Q: The target is a PIN domain-containing protein from Cyanophyceae: MDNKPPIKVIIDTNLWISFLIGKQLAGLKYLLIEKTLVPIFSPQLLNEINLVTKRPKLQKHFSQRKVQELLELLSIIGLCIEALR

The starting binder is a nanobody, numbered sequentially along its chain: QVQLVESGGGLVQAGGSLRLSCAASGFTGSIAMTRWYRQAPGKEREWVAAILGGTGSTYYADSVKGRFTISRDNAKNTVYLQMNSLKPEDTAVYYCNVREKKPHGYYEDYWGQGTQVTVSA

This is the structural model for those sequences.
């Protein structure tokens, strides 16, 4: 069995928003669910994604359900580290 | 003690169907996510499907989209994988993985022992 360690990455709010707008999110979710990729973030990141994605100009690009699915996946898969601001 | 029991595997002809079950017991926290993986002889284990415990969102590998459906029955604490239009390349041992959210926010993964699916031409 291939026992490769996951790749840990730091992805900021703007990049997550870009993934929600673009076509790359499906592939990224695959890597997260498979455990190839583990995002590292501060506790504030999830709240920031939630607030920014409610801006009117952004809501035409994605549904709030899609945002909530992403937030759930991040909370399940990611490593939340308080030392990150 | 946490237990995951897969069942429903067997021998089936190409084009046939099987439904796999992953029955979970002994958890003290909530089930955050259930995933199915499979491993054919001589190959790396690959992810097949997932269902999230909160939203119920489902996800599938490209090789099974449109043919496999993951679902859950919370009353029975069981997750199913309905496998339709089976092909010989679906032959593998299928494993379920459960990610539990423990008190205080920690997560732990559990694996079943696997169930064999064999699809003959």
């Amino acid at each position: 069995m291939d026992n490769k360690p996951p790749i840990k990455v730091i992805i900021d709010t703007n990049l997550w928003i870009s993934f929600l707008i673009g076509k790359q999110l499906a592939g990224l979710k695959y890597l997260l669910i498979e455990k190839t990729l583990v995002p590292i973030f501060s506790p504030q990141l999830l709240n920031e994604i939630n607030l920014v994605t409610k801006r009117p100009k952004l809501q035409k690009h994605f549904s709030q359900r899609k945002v909530q699915e992403l937030l759930e996946l991040l909370s399940i898969i990611g490593l939340c580290i308080e030392a990150l601001r | 003690q946490v237990q995951l029991v897969e069942s429903g595997g067997g021998l089936v002809q190409a084009g046939g169907s099987l439904r796999l079950s992953c029955a979970a017991s002994g958890f003290t926290g909530s089930i955050a996510m259930t995933r199915w993986y499979r491993q054919a002889p001589g190959k790396e284990r690959e992810w097949v499907a997932a269902i999230l415990g909160g939203t119920g969102s489902t996800y599938y590998a490209d090789s099974v989209k449109g043919r496999f459906t993951i679902s859950r029955d919370n009353a029975k604490n069981t997750v199913y994988l309905q496998m339709n239009s089976l092909k010989p390349e679906d032959t593998a041992v299928y494993y379920c993985n459960v990610r539990e959210k423990k008190p205080h926010g920690y997560y732990e993964d559990y694996w079943g022992q696997g169930t064999q699916v064999t699809v003959s031409a």

How does it sit?

A: Every structure and outcome here is computed, with no binding measurements behind it. The nanobody lies mainly against helices. Its Trp47, Tyr59 and Arg35 gather around the target's Ile33, while Ala32, Met33, Arg99 and Tyr107 meet the target's Ile76. Its CDR2 loop hydrogen-bonds to the target's Glu69 and Glu72. Each step makes swaps in the template, the best design so far.

Q: What comes of T55S with Y59R, both in CDR2?

A: A large predicted loss, with no reliable pose. Thr55 packs against the target's Glu69 and Glu72, and serine lacks its methyl group. Tyr59 covers the target's Lys29 and Ile33, where arginine would set one positive charge beside another. Either swap could be responsible.

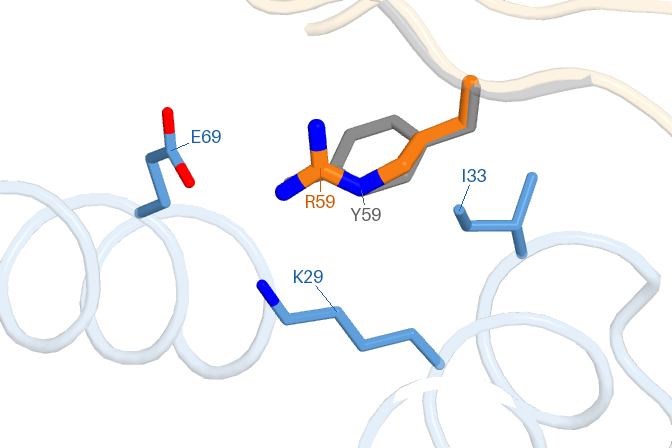
Y59R overlaid on the earlier pose near Lys29, Ile33 and Glu69, with the old side chain gray, the new one orange and target residues blue. The close-ups each come from a single predicted structure, whose polar contacts are dashed; the discussion ignores those that don't recur across predictions.

Q: What about A32Y in CDR1 and S57R in CDR2?

A: The predicted loss is again large, and the binder's placement uncertain. Ala32 touches the target's Ile76, and Ser57 hydrogen-bonds to its Glu69. Both replacements are much bigger, so crowding is plausible.

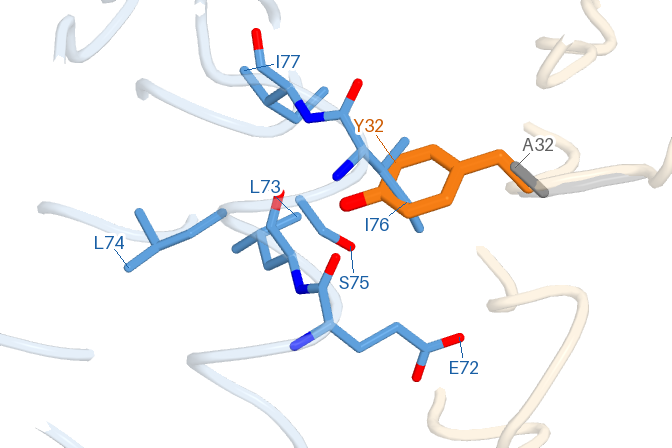
A32Y overlaid on the earlier pose beside target residues Glu72 to Ile77.

Q: And R35M in CDR1 with Y59W?

A: A predicted loss, without a dependable pose. Arg35 donates a hydrogen bond to the backbone of the target's Ile33, which methionine's side chain cannot do. Tryptophan also enlarges the ring beside that isoleucine, so the causes are entangled.

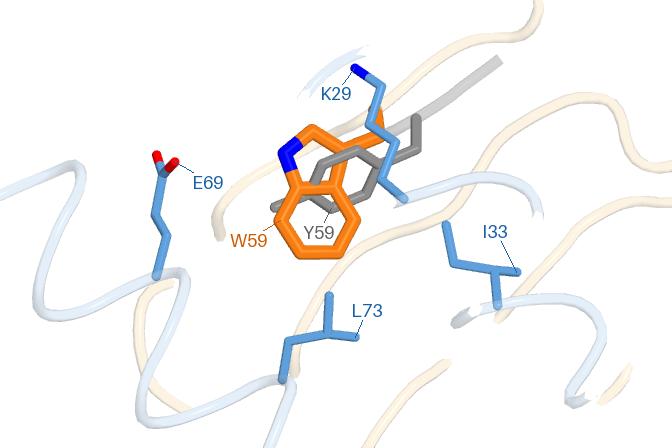
Y59W near the target's Lys29, Ile33, Glu69 and Leu73.

Q: How do I31T in CDR1 and R99V in CDR3 fare?

A: They bring a predicted gain, and both enter the template. Arg99 hydrogen-bonds to the backbone of the target's Ile76 but sits near its positively charged Lys35. Valine gives up the bond and keeps the packing on Ile76 without the charge. Relieving that repulsion may help, though position 31, with no steady contact either way, could also contribute.

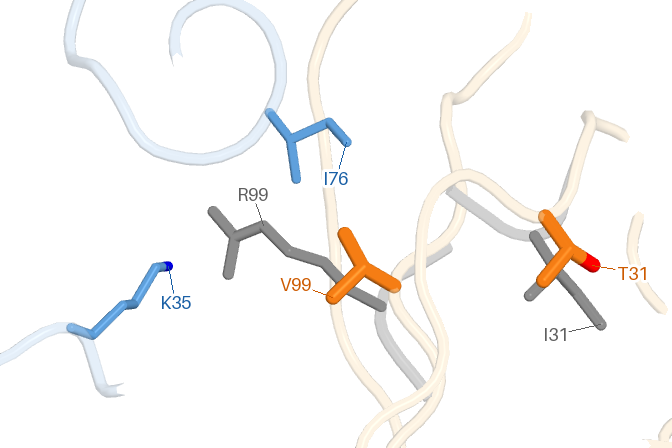
R99V and I31T with the target's Lys35 and Ile76.

Q: What if Y59W is paired with K101P in CDR3?

A: That gives a large predicted loss. Tryptophan keeps the target's Lys29 and Ile33 but trades its Tyr30 for Glu69, perhaps a poorer fit. Neither residue at 101 holds a steady contact, and the contacts hardly explain so big a drop.

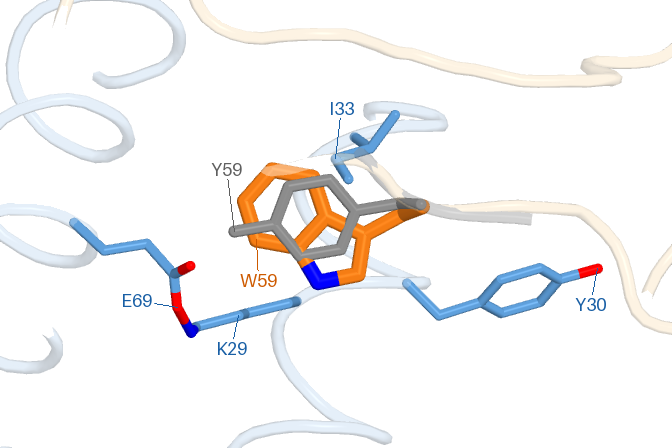
Y59W among the target's Lys29, Tyr30, Ile33 and Glu69.

Q: What do H104Y and D109E do in CDR3?

A: The prediction is essentially unchanged, so the template stays. Position 104 has no steady contact before or after. The longer Glu109 forms a salt bridge to the target's Lys35 that Asp109 lacks in this template. However, the binder's Arg35 now lies near that lysine too, possibly offsetting the attraction.

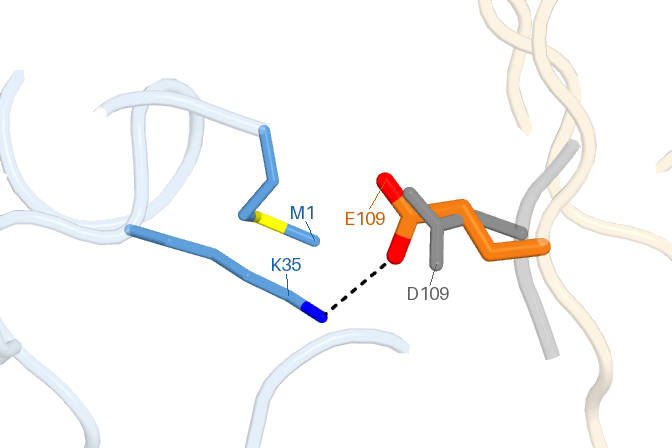
D109E with the target's Met1 and Lys35.

Q: And G54L with Y59W, both in CDR2?

A: The result is a predicted loss. Leucine keeps glycine's backbone hydrogen bond to the target's Glu72 and adds packing there. Trp59 again exchanges the target's Tyr30 for Glu69. It now features in three losses, making it the likelier cause, though it never appears alone.

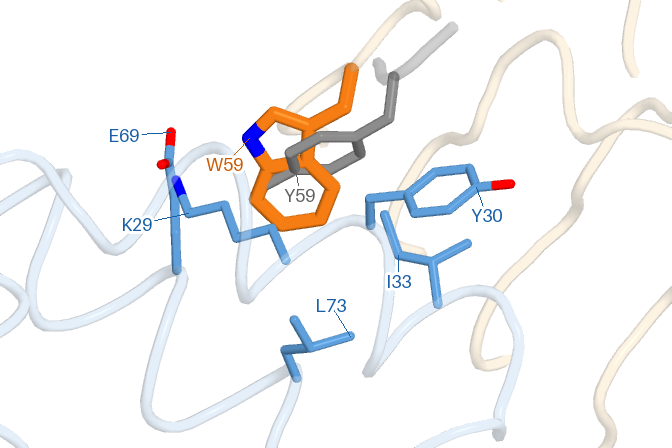
Y59W beside the target's Lys29, Tyr30, Ile33, Glu69 and Leu73.

Q: How about G54P and T55D?

A: A large predicted loss follows, and no convincing pose emerges. The backbone at both positions hydrogen-bonds to the target's Glu72. Proline has no amide hydrogen to donate, and aspartate would bring negative charge toward Glu69 and Glu72. Either could disrupt the grip.

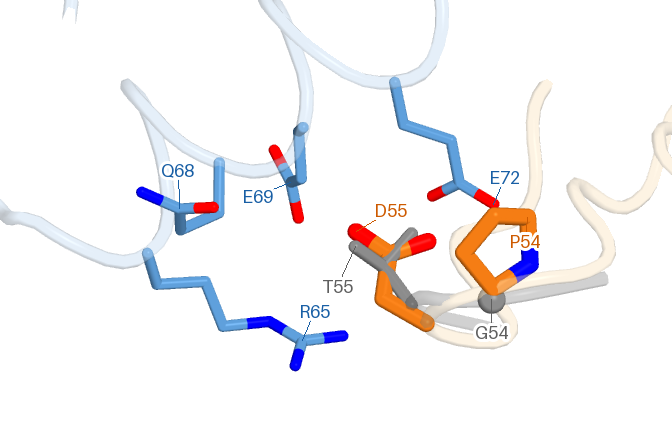
T55D and G54P overlaid on the earlier pose near Arg65, Gln68, Glu69 and Glu72.

Q: What happens with A50V, G54K and Y59D in CDR2?

A: No real change is predicted, and none is kept. Valine turns alanine's slight touch on the target's Ile33 into packing, and Lys54 packs on its Glu72 while retaining the backbone bond. Asp59 loses the ring's contacts and only grazes the target's Lys29. The additions may compensate, so Tyr59 is not indispensable in every setting.

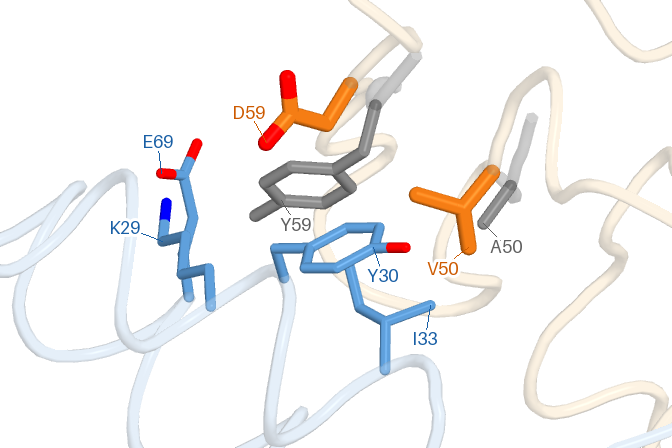
Y59D and A50V near the target's Lys29, Tyr30, Ile33 and Glu69.

Q: And M33K in CDR1 with T55G?

A: This step is a large predicted loss, with the pose unresolved. Lysine would put a charge where Met33 meets the target's hydrophobic Ile76. Glycine removes the threonine side chain that packs and hydrogen-bonds at the target's Glu72. Both look costly, but they cannot be separated.

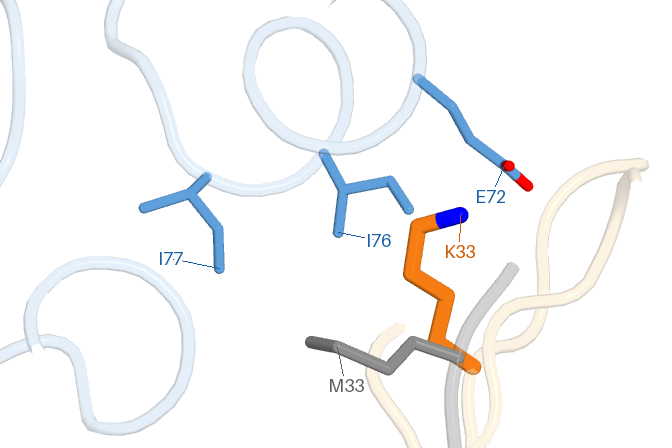
M33K overlaid on the earlier pose by Glu72, Ile76 and Ile77.

Q: What does G54L do alongside Y106T in CDR3?

A: The prediction stays about level, and the template stands. Leu54 adds packing on the target's Glu72, and neighboring Gly53 gains a backbone hydrogen bond to it. Position 106 has no steady contact in either form. Leucine seems tolerated, which strengthens the suspicion that Trp59 caused their joint loss.

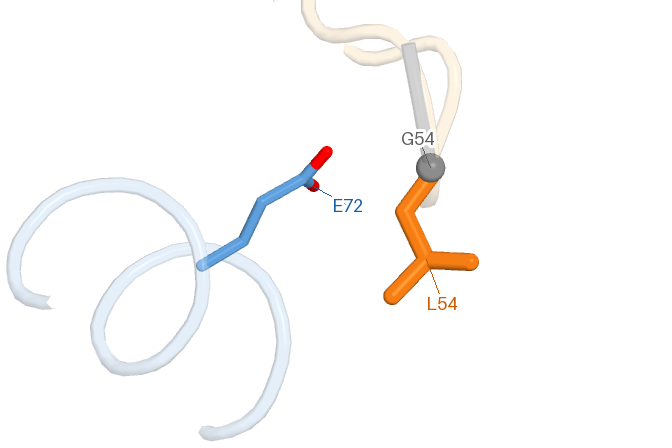
G54L beside the target's Glu72.

Q: What about two histidines, S57H and Y59H?

A: They produce a predicted loss. His57 keeps serine's bond to the target's Glu69 and adds one to its Arg65. His59 also bonds to Glu69 but leaves the target's Tyr30, while the binder's Thr55 stops packing on Glu69. The new hydrogen bonds may not repay the lost packing.

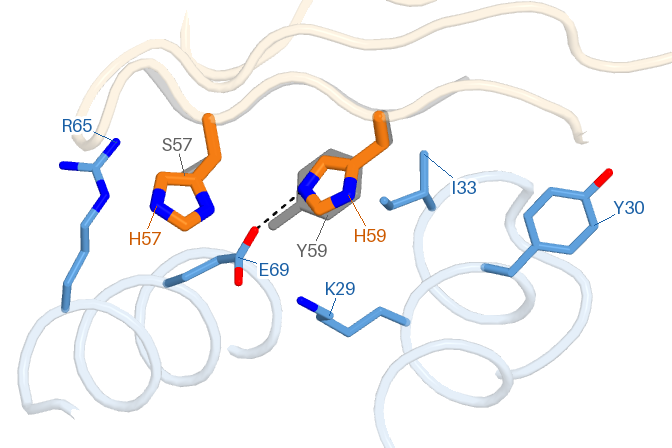
Y59H and S57H with the target's Lys29, Tyr30, Ile33, Arg65 and Glu69.

Q: And L52D in CDR2 with Y107Q in CDR3?

A: A predicted loss, and the pose shifts. Leu52 packs on the target's Glu72, whereas aspartate confronts it with a like charge. Gln107 trades tyrosine's contacts with the target's Ser75 and Ile76 for Ile77. Salt bridges appear elsewhere, but Gly54 loses its bond to Glu72, consistent with repulsion displacing CDR2.

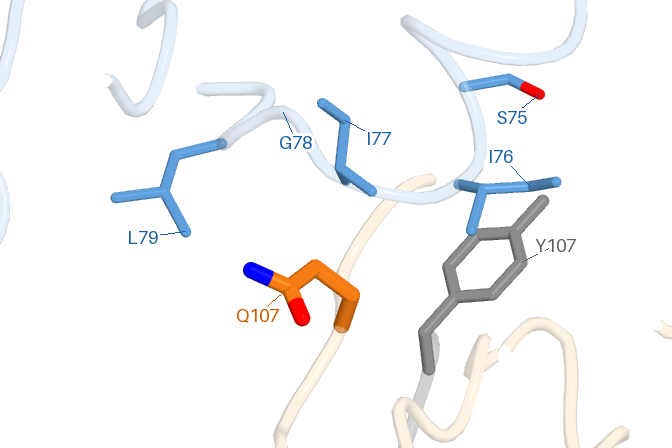
Y107Q near target residues Ser75 to Leu79.

Q: What if Y59H comes with V99R, restoring the arginine?

A: The pair gives a predicted loss. Arg99 regains its backbone bond to the target's Ile76, along with its unfavorable closeness to Lys35. His59 again loses the target's Tyr30, and Ser57 loses its bond to Glu69. This fits a preference for valine at 99, but histidine could account for the drop too.

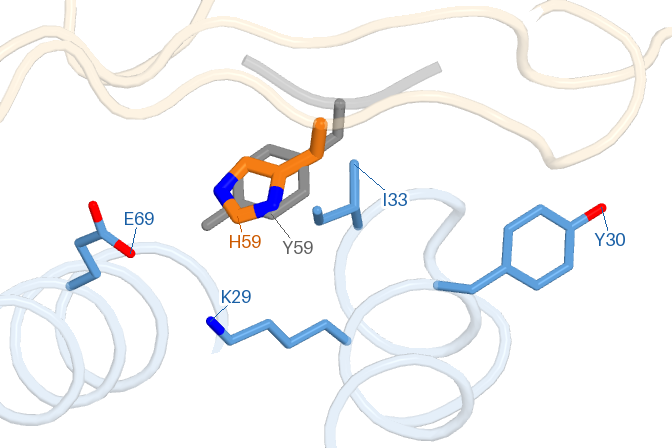
Y59H near the target's Lys29, Tyr30, Ile33 and Glu69.

Q: How does the combination G54L, H104Y and Y107A do?

A: It yields a predicted gain, and all three join the template. Leu54 packs on the target's Glu72, and Gly53 bonds to it. Position 104 still has no steady contact. Ala107 gives up tyrosine's hydrogen bond to the target's Ser75 and only brushes Lys35 and Ile76. Removing the ring might let the binder settle differently, since Met33 now reaches the target's Ile33, but no single swap can claim the gain.

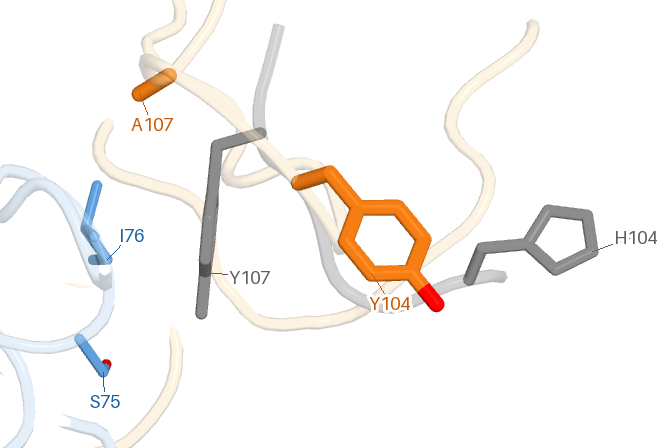
Y107A and H104Y with the target's Ser75 and Ile76.

Q: What about G53Y and G56E in CDR2?

A: The predicted effect is neutral, and neither is adopted. Tyr53 keeps the bond to the target's Glu72, understandably, since it comes from the backbone. Gly56 only skims the target's Arg65, and glutamate forms no steady contact, so the conceivable salt bridge does not appear.

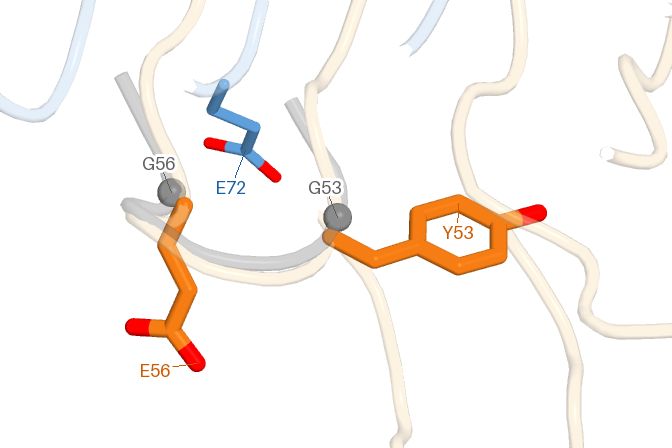
G53Y and G56E near the target's Glu72.

Q: And L54M, T55P and S57K together?

A: The predicted loss is large. Lys57 replaces serine's hydrogen bonds with a salt bridge to the target's Glu69, but Met54 loses leucine's hold on Glu72. Pro55 scarcely reaches Glu72, forfeiting threonine's bonds to it and to Arg65, and Gly53 lets go too. One salt bridge apparently cannot replace that network.

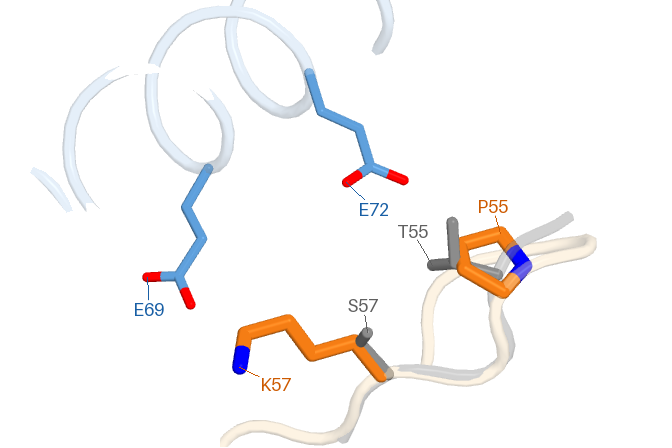
T55P and S57K by Glu69 and Glu72, with the old binder overlaid on the new pose.

Q: What do K101P and G105H do in CDR3?

A: They give a predicted gain, and both are kept. In this template Lys101 packs on the target's Ser75 and Ile76 and bonds to its Gly78 backbone, while proline retains only Ile76. Position 105 just grazes the target's Leu79 either way. Elsewhere, Met33 gains the target's Leu73 and Tyr104 its Cys80. Proline may stiffen the loop usefully, though it also features in the earlier loss with Trp59, so any benefit may depend on context.

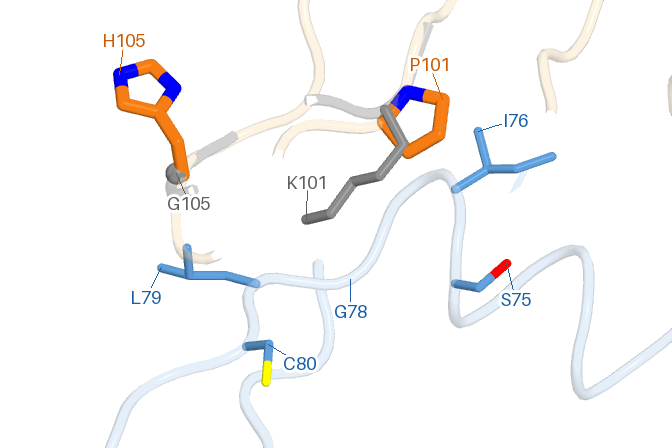
K101P and G105H near the target's Ser75, Ile76, Gly78, Leu79 and Cys80.

Q: Which design is best overall?

A: This last template, carrying I31T, G54L, R99V, K101P, H104Y, G105H and Y107A. It shows a large predicted gain over the start, with a confidently modelled interface.

Its sequence is: QVQLVESGGGLVQAGGSLRLSCAASGFTGSTAMTRWYRQAPGKEREWVAAILGLTGSTYYADSVKGRFTISRDNAKNTVYLQMNSLKPEDTAVYYCNVVEPKPYHYAEDYWGQGTQVTVSA

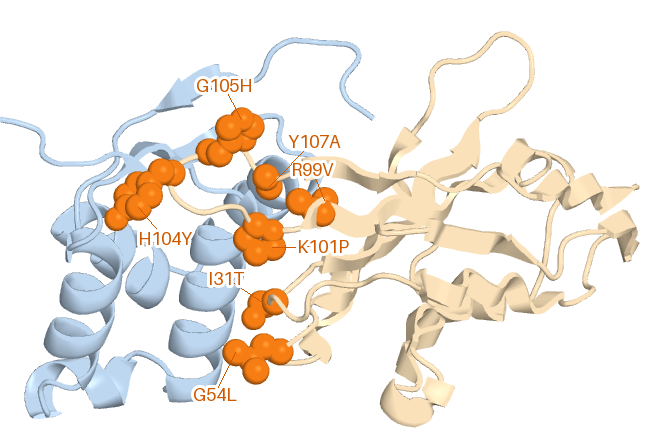
The final complex, with the target pale blue, the binder pale orange and the changed side chains as orange spheres.

Q: What does this target want from a binder?

A: The predictions favor a CDR2 that grips the target's Glu72 through backbone hydrogen bonds from positions 53 to 55. Leu52 and Thr55 pack there, and a small polar Ser57 bonds to Glu69. Positions 53 and 54 can accept larger side chains, whereas every step replacing Thr55 is a large predicted loss, always with other swaps present.

They also favor nonpolar cover for the target's Ile33, Leu73 and Ile76, shared among the binder's Met33, Trp47, Tyr59, Val99 and Pro101, with Arg35 bonding to the Ile33 backbone. In the final model, Asp109 pairs with the target's Lys35, while Tyr104 and Tyr106 extend the interface to its Glu82 and Lys8, respectively.

The predictions argue against acidic residues at 52 or 55, proline at 54 or 55, charge at 33, a positive residue at 99, and tryptophan or histidine at 59. Because the swaps come in groups, each warning is an inference. Extra hydrogen bonds or salt bridges are not enough for a predicted gain when the central contacts give way.